# Designing a minibinder for a DUF3499 family protein

The target is a DUF3499 family protein from Mycobacteriaceae.

Target sequence: MSDISERRIVCLSCTQTIDVSVLVVDGRETIAVHAVEEILVDYGWLPTPRGSYCPQHARSVRHDAG

Starting binder: QDDDDYRYQWRRAFEFRLDDDLYIEAHVSMYTDDGGERIVIVIVATPRNPGSSRREVRRALYEHRDELIRRVFDELARIFGSPKDWKLRRALR

Co-folded model of the target and the binder:
Amino acid sequence: MSDISERRIVCLSCTQTIDVSVLVVDGRETIAVHAVEEILVDYGWLPTPRGSYCPQHARSVRHDAG
Amino acid sequence: QDDDDYRYQWRRAFEFRLDDDLYIEAHVSMYTDDGGERIVIVIVATPRNPGSSRREVRRALYEHRDELIRRVFDELARIFGSPKDWKLRRALR
């Protein structure tokens, strides 16, 4: 009986990963996605609807988009 | 209302050592819905050893789960008082 879910987020442009384990006390999976995305931003990652970029490539993506 | 039912209230990070060479940084986020009752805890595991497997991380988190949760709720209590109080205080922010 486990209430911990595991996610490995891989950069869209390289092999960098960040592992996230989510413990939800009382909520829905959608709020866990929000929490994970905010944590990724704190670590310098850039989450997008298509996936996430590591901190190195997040900088490149922001530069290209303007 | 499904995308805006939750409001971010508070977040805190702390480090938790699971093994000699396995540390996690635990990010605790508190969100409340329109009912004001939901709490989400997000744990980000940061293995120090190259090549640590996801299975090793998973096992360590399960082994220390109760202590991690206890540490988190102690920190919440330190900041917000009893759980009854911090559910009520979400509206006062």
């Amino acid at each position: 009986m486990s209430d911990i879910s595991e996610r490995r987020i891989v950069c869209l442009s390289c092999t960098q990963t960040i592992d996230v384990s989510v413990l939800v006390v009382d909520g829905r999976e959608t709020i866990a996605v929000h929490a994970v995305e905010e944590i990724l931003v704190d670590y310098g990652w850039l989450p997008t609807p298509r996936g996430s970029y590591c901190p190195q490539h997040a900088r490149s993506v922001r530069h290209d988009a303007g | 209302q499904d995308d805006d039912d939750y409001r971010y209230q508070w977040r805190r990070a702390f480090e938790f050592r699971l093994d000699d060479d396995l540390y996690i940084e635990a990010h605790v986020s508190m969100y409340t819905d329109d009912g004001g009752e939901r709490i989400v805890i997000v744990i980000v595991a940061t293995p120090r050893n190259p090549g640590s497997s996801r299975r090793e991380v998973r096992r360590a988190l399960y082994e220390h789960r109760d202590e991690l949760i206890r540490r988190v709720f102690d920190e919440l209590a330190r900041i917000f008082g009893s759980p009854k109080d911090w559910k009520l205080r979400r509206a006062l922010r």

Every structure and outcome here is a computer prediction, not a measurement.

## Variant 1

Problem: Binder E25 hydrogen-bonds to target Y43, I39 pairs backbones with target V25 and D26, and L61 grazes target I4 and S21. What do E25Q, I39V and L61E do?

Solution: The variant scores below the starting design, which remains the current lead. It has no reliable placement on the target, so no swap can be singled out.

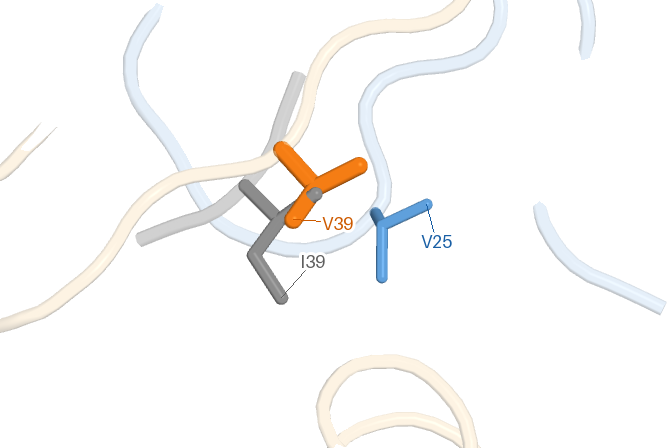
I39V beside target V25, with the old side chain gray, the new one orange and target residues blue. The close-ups each come from a single predicted structure, whose polar contacts are dashed; only those that persist from model to model count as bonds in the text.

## Variant 2

Problem: Binder V42 rests on target A35, V36 and I39, I43 pairs with target S21, and R65 salt-bridges target D3. How do V42L, I43M and R65Y fare?

Solution: The modelled interaction gets weaker. The pose becomes uncertain, perhaps because leucine crowds the target helix.

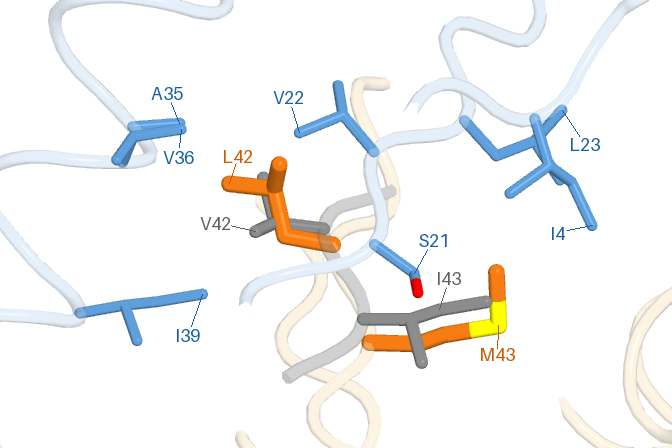
V42L and I43M near target S21, A35, V36 and I39.

## Variant 3

Problem: Binder strand residue I41 lies against target L23 and V25, A45 skims target D19, and R58 salt-bridges target E6. What follows from I41M, A45D and R58Q?

Solution: They are predicted to diminish binding greatly. No dependable pose emerges; aspartate may repel target D19, while glutamine cannot keep the salt bridge.

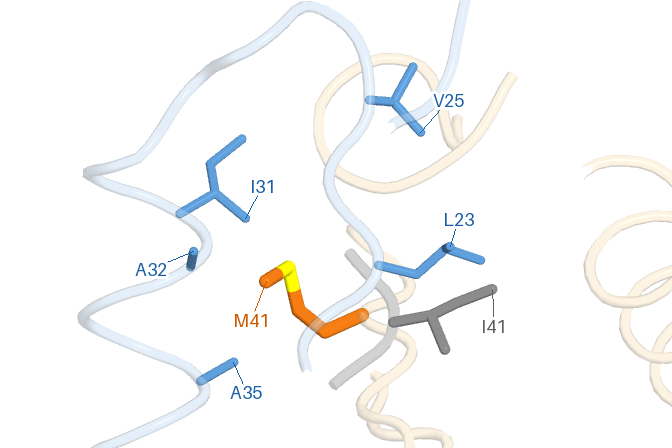
I41M near target L23 and V25.

## Variant 4

Problem: Binder Y6 touches target I31, V40 sits against target I31, A32 and A35, and P47 makes no lasting contact. What about Y6K, V40M and P47N?

Solution: This variant scores far below the current lead, without a settled pose. Methionine may be too long for valine's place against the helix.

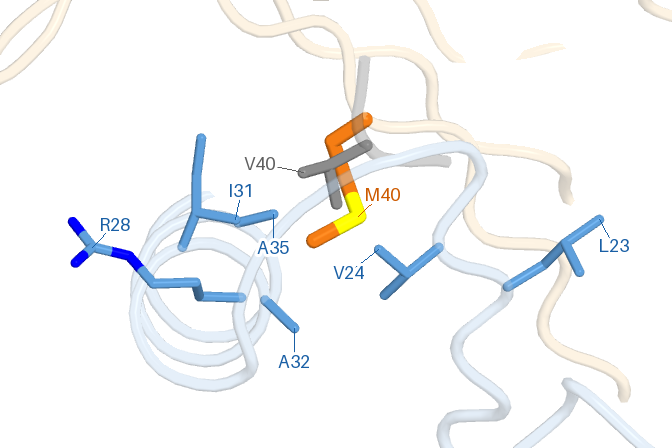
V40M, overlaid on the earlier pose, near target I31, A32 and A35.

## Variant 5

Problem: Binder R11 contacts target E38, I39 and D42, while Y31 hydrogen-bonds to target E38 and, like V40, covers target I31 and A35. What do R11F, Y31W and V40Q do?

Solution: The modelled interaction gets much weaker, and the placement is doubtful. Phenylalanine cannot pair with acids, and glutamine probably suits the nonpolar patch poorly.

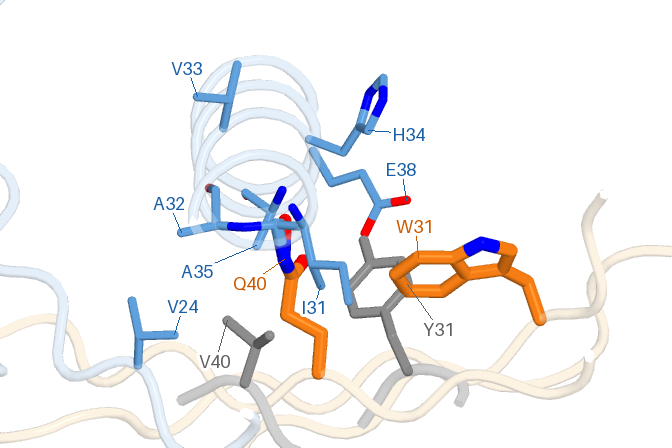
V40Q and Y31W near target I31, A35 and E38.

## Variant 6

Problem: Binder E25 and H27 both hydrogen-bond to target Y43, and I43 lies on target S21. How do E25M, H27M and I43S compare?

Solution: They score far below the current lead. With no trustworthy pose, one can only infer that methionines serve the tyrosine's hydroxyl poorly.

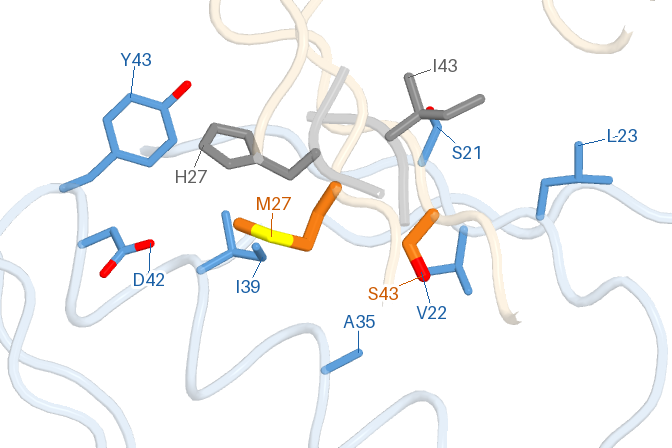
I43S and H27M, overlaid on the earlier pose, near target S21, I39 and Y43.

## Variant 7

Problem: Binder I39 and I41 press on target V25, while neighbouring V42 faces the target helix. What happens with I39V, I41V and V42M?

Solution: Predicted binding diminishes sharply, and the pose is unresolved. These swaps keep the strand hydrophobic, which suggests that side-chain shape matters too.

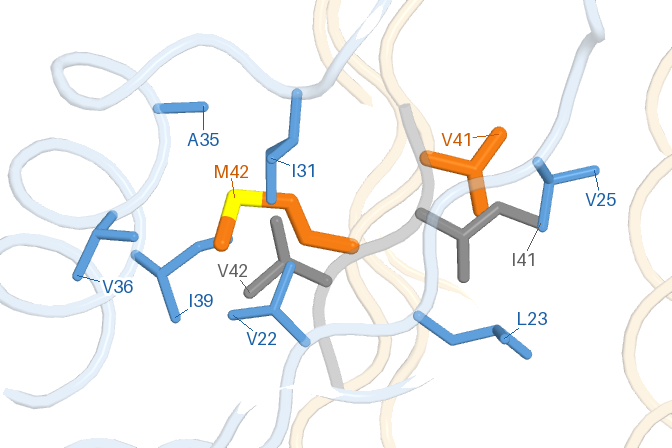
V42M and I41V near target L23, V25, A35 and V36.

## Variant 8

Problem: Binder V44 touches target I18 and Y43, helix residue R54 lies against the similarly charged target R8, and L61 makes only glancing contact. What do V44K, R54K and L61F bring?

Solution: The modelled interaction weakens and the docking is uncertain. Lysine at 44 may bring charge into a nonpolar spot.

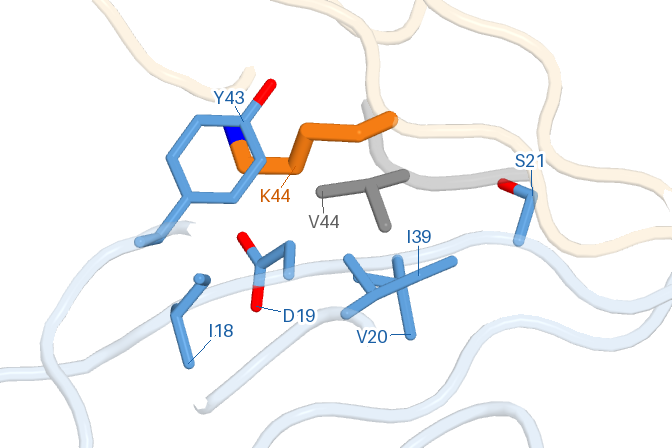
V44K near target I18 and Y43.

## Variant 9

Problem: Binder R38 touches target D26 and G27 near target R28, I41 pairs with target L23, and R65 salt-bridges target D3. How do R38N, I41R and R65P fare?

Solution: The variant scores far below the current lead, with no convincing pose. Arginine probably suits target L23 and V25 badly, and proline may disrupt the binder's helix.

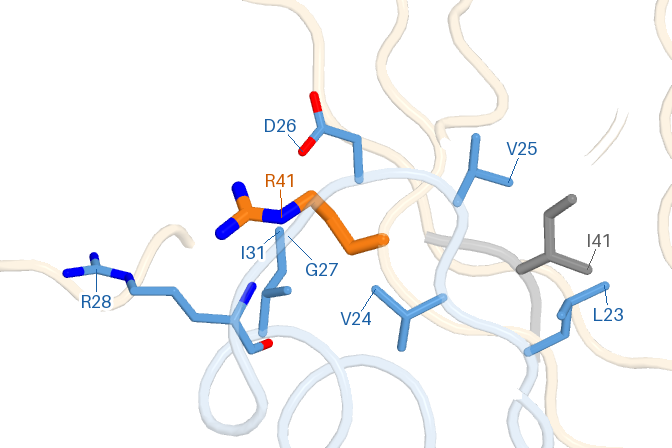
I41R, overlaid on the earlier pose, near target L23 and V25.

## Variant 10

Problem: Binder Y6 leans on target I31, while I41 and I43 line the target strand at L23 and S21. What comes of Y6H, I41V and I43V?

Solution: They are predicted to diminish binding. The placement is unreliable; all three side chains shrink, possibly burying too little surface.

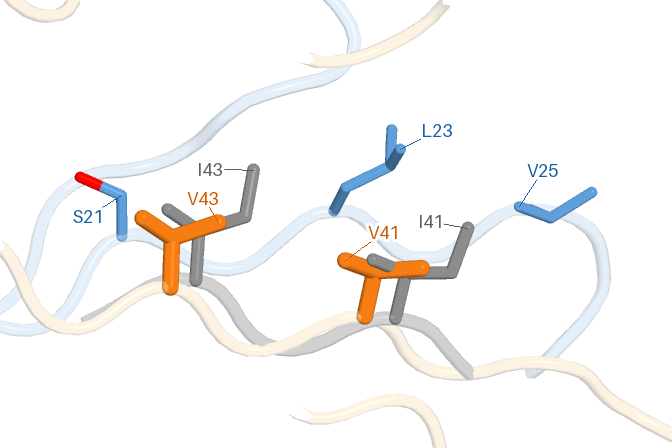
I41V and I43V near target S21, L23 and V25.

## Variant 11

Problem: Binder Y31 spans target I31, A35 and E38, I39 covers target V25, and R54 meets target R8. What do Y31H, I39K and R54K do?

Solution: This combination scores below the current lead and has no clear pose. Reduced nonpolar cover at binder positions 31 and 39 is a plausible cause.

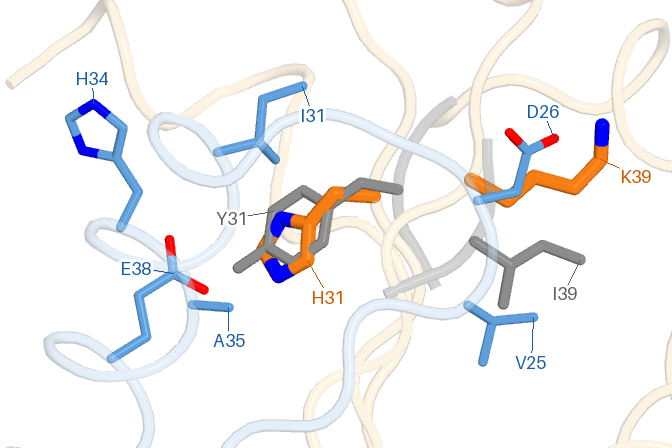
Y31H and I39K near target V25, I31, A35 and E38.

## Variant 12

Problem: Binder S29 brushes target A35, I43 pairs with target S21, and V44 touches target I18 and Y43. What about S29V, I43Q and V44K?

Solution: The modelled interaction gets weaker, leaving the starting design as the current lead. The pose is uncertain, perhaps because two strand-favoring hydrophobic residues turn polar.

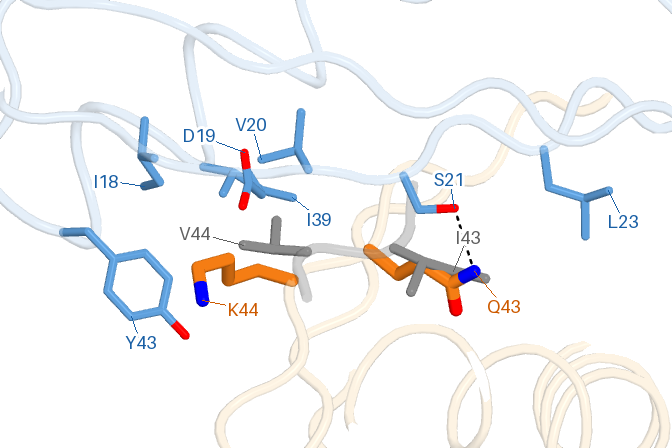
V44K and I43Q near target I18, S21 and Y43.

## Variant 13

Problem: Binder loop residue Y6 touches target I31, Y8 grazes target E38, and R58 salt-bridges target E6. How do Y6W, Y8L and R58W fare?

Solution: They are predicted to boost binding, and this variant becomes the current lead. W6 reaches target H34 as well as I31, W58 lies across target I4, S5 and E6, and L8 still just grazes target E38. Broader aromatic contact may outweigh the lost salt bridges to target E6 from position 58 and to target D42 from R11, though no swap is isolated.

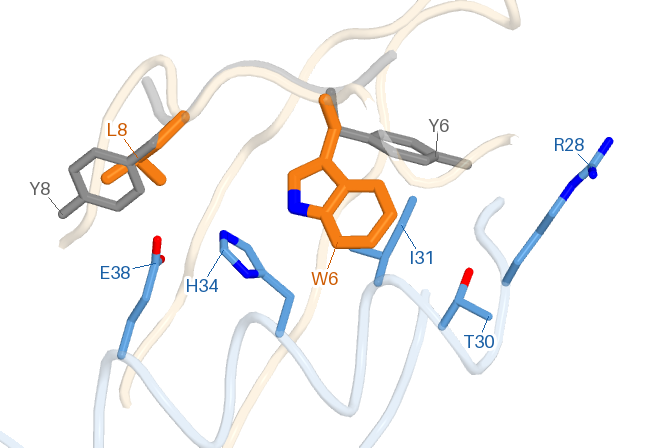
Y6W and Y8L near target I31, H34 and E38.

## Variant 14

Problem: Binder R54 now salt-bridges target E6 and touches target R8 and D19, while D33 and D85 lack steady contacts. What do D33R, R54E and D85A do?

Solution: The variant scores below the current lead. E54 hydrogen-bonds to the backbone of target R8 but sits near the acidic target E6. That repulsion may contribute, as may R33 and A85, although neither makes steady contact.

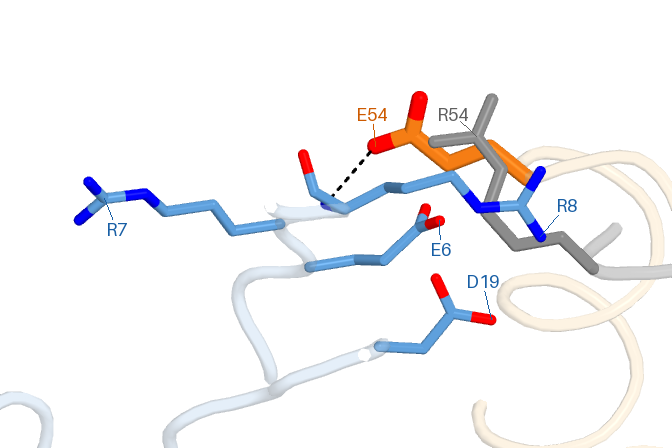
R54E near target E6, R8 and D19.

## Variant 15

Problem: Binder L8 skims target E38, E25 hydrogen-bonds to target Y43, and R54 salt-bridges target E6. What follows from L8F, E25L and R54N?

Solution: The modelled interaction gets much weaker, and no reliable pose remains. Leucine cannot hydrogen-bond to the tyrosine, which may be part of the cost.

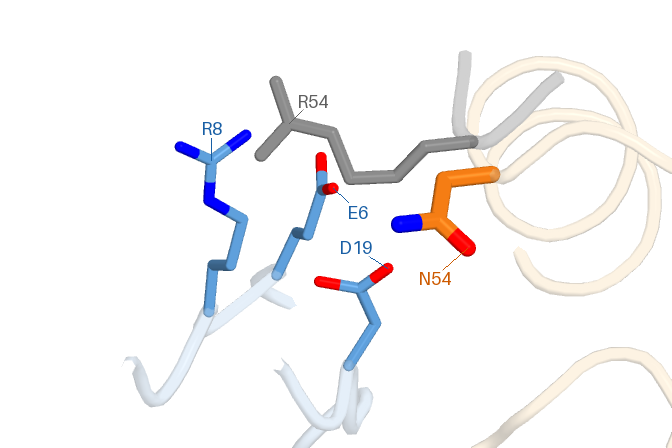
R54N, overlaid on the earlier pose, near target E6, R8 and D19.

## Variant 16

Problem: Binder R38 hydrogen-bonds to target D26's backbone near the positive target R28, R54 salt-bridges target E6, and Y62 touches target I4. How do R38E, R54E and Y62M compare?

Solution: They score about level with the current lead, which stays. E38 of the binder salt-bridges target R28, E54 again neighbours target E6, and M62 loses contact. Gains and losses may cancel.

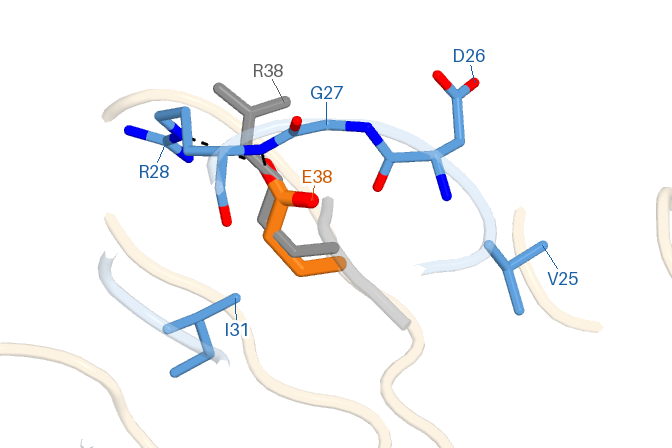
R38E near target D26, G27 and R28.

## Variant 17

Problem: Binder Y31 covers target I31, H34 and A35 and hydrogen-bonds to target E38. I43 rests on target S21, and K87 has no steady partner. What do Y31R, I43V and K87R bring?

Solution: Predicted binding diminishes. R31 salt-bridges target E38 but leaves target I31 and H34, V43 keeps only its backbone bond, and R87 stays unengaged. The new charge pair seemingly cannot repay the lost packing.

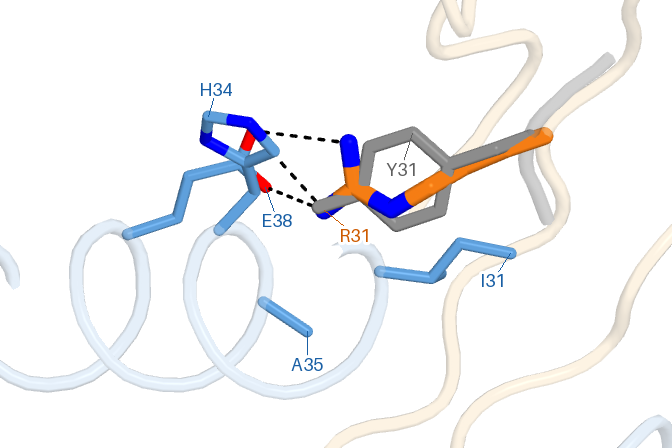
Y31R near target I31, H34, A35 and E38.

## Variant 18

Problem: Binder Q9 makes no lasting contact, R38 touches target D26, G27 and I31 near target R28, and W58 covers target I4, S5 and E6. What happens with Q9I, R38G and W58R?

Solution: The variant scores above the current lead and replaces it. G38 makes only faint contact, R58 regains its salt bridge to target E6, and I9 stays unengaged. Binder D33 now salt-bridges target R28, and binder I39 recovers its backbone bond to target D26. Removing a positive charge near target R28 may help, but the swaps share the credit.

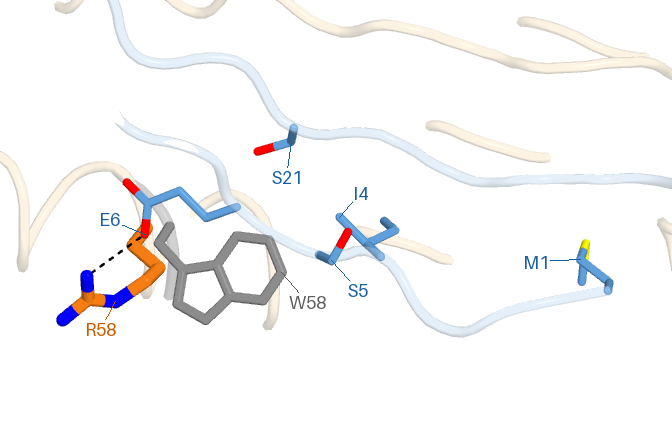
W58R near target I4, S5 and E6.

## Variant 19

Problem: Binder D3 touches target T30, L61 grazes target S21, and D74 has no steady contact. How do D3P, L61Y and D74R fare?

Solution: The modelled interaction gets much weaker. Y61 hydrogen-bonds to target S21, but binder I43 stops packing there, and R54 stops packing on target R8 and D19. P3 leaves target T30, and R74 finds no partner. The bulky tyrosine may displace its neighbours.

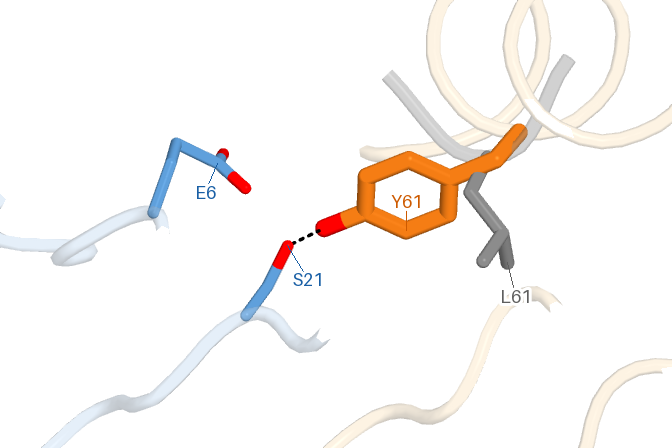
L61Y near target E6 and S21, with the old binder overlaid on the new pose.

## What this target wants

Variant 18 is the best design. It carries Y6W, Y8L, Q9I and R38G and scores far above the start, with a confidently predicted interface.

Final binder: QDDDDWRLIWRRAFEFRLDDDLYIEAHVSMYTDDGGEGIVIVIVATPRNPGSSRREVRRALYEHRDELIRRVFDELARIFGSPKDWKLRRALR

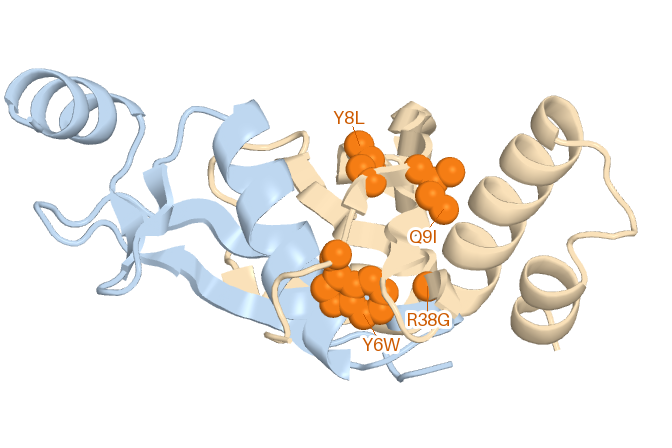
The final complex, with the target pale blue, the binder pale orange and side chains that differ from the start as orange spheres.

Because the swaps come in groups, advice on single positions is an inference. The predictions favor a binder strand of branched hydrophobic residues: I39, I41 and I43 pair with the target strand from S21 to D26, while V40, V42 and V44 face the target helix. Aromatic binder residues W6 and Y31 cover target I31 and H34, and polar E25 and H27 hydrogen-bond to target Y43.

Around the edge, the predictions favor complementary charges: binder R11 with target E38, D33 with target R28, R54 with target D19, R58 with target E6, and K87 with target D26.

They disfavor resizing or charging binder residues 39 to 44, replacing Y31, removing the hydrogen bonds to target Y43, and possibly placing positive charge beside target R28 or bulk at binder position 61.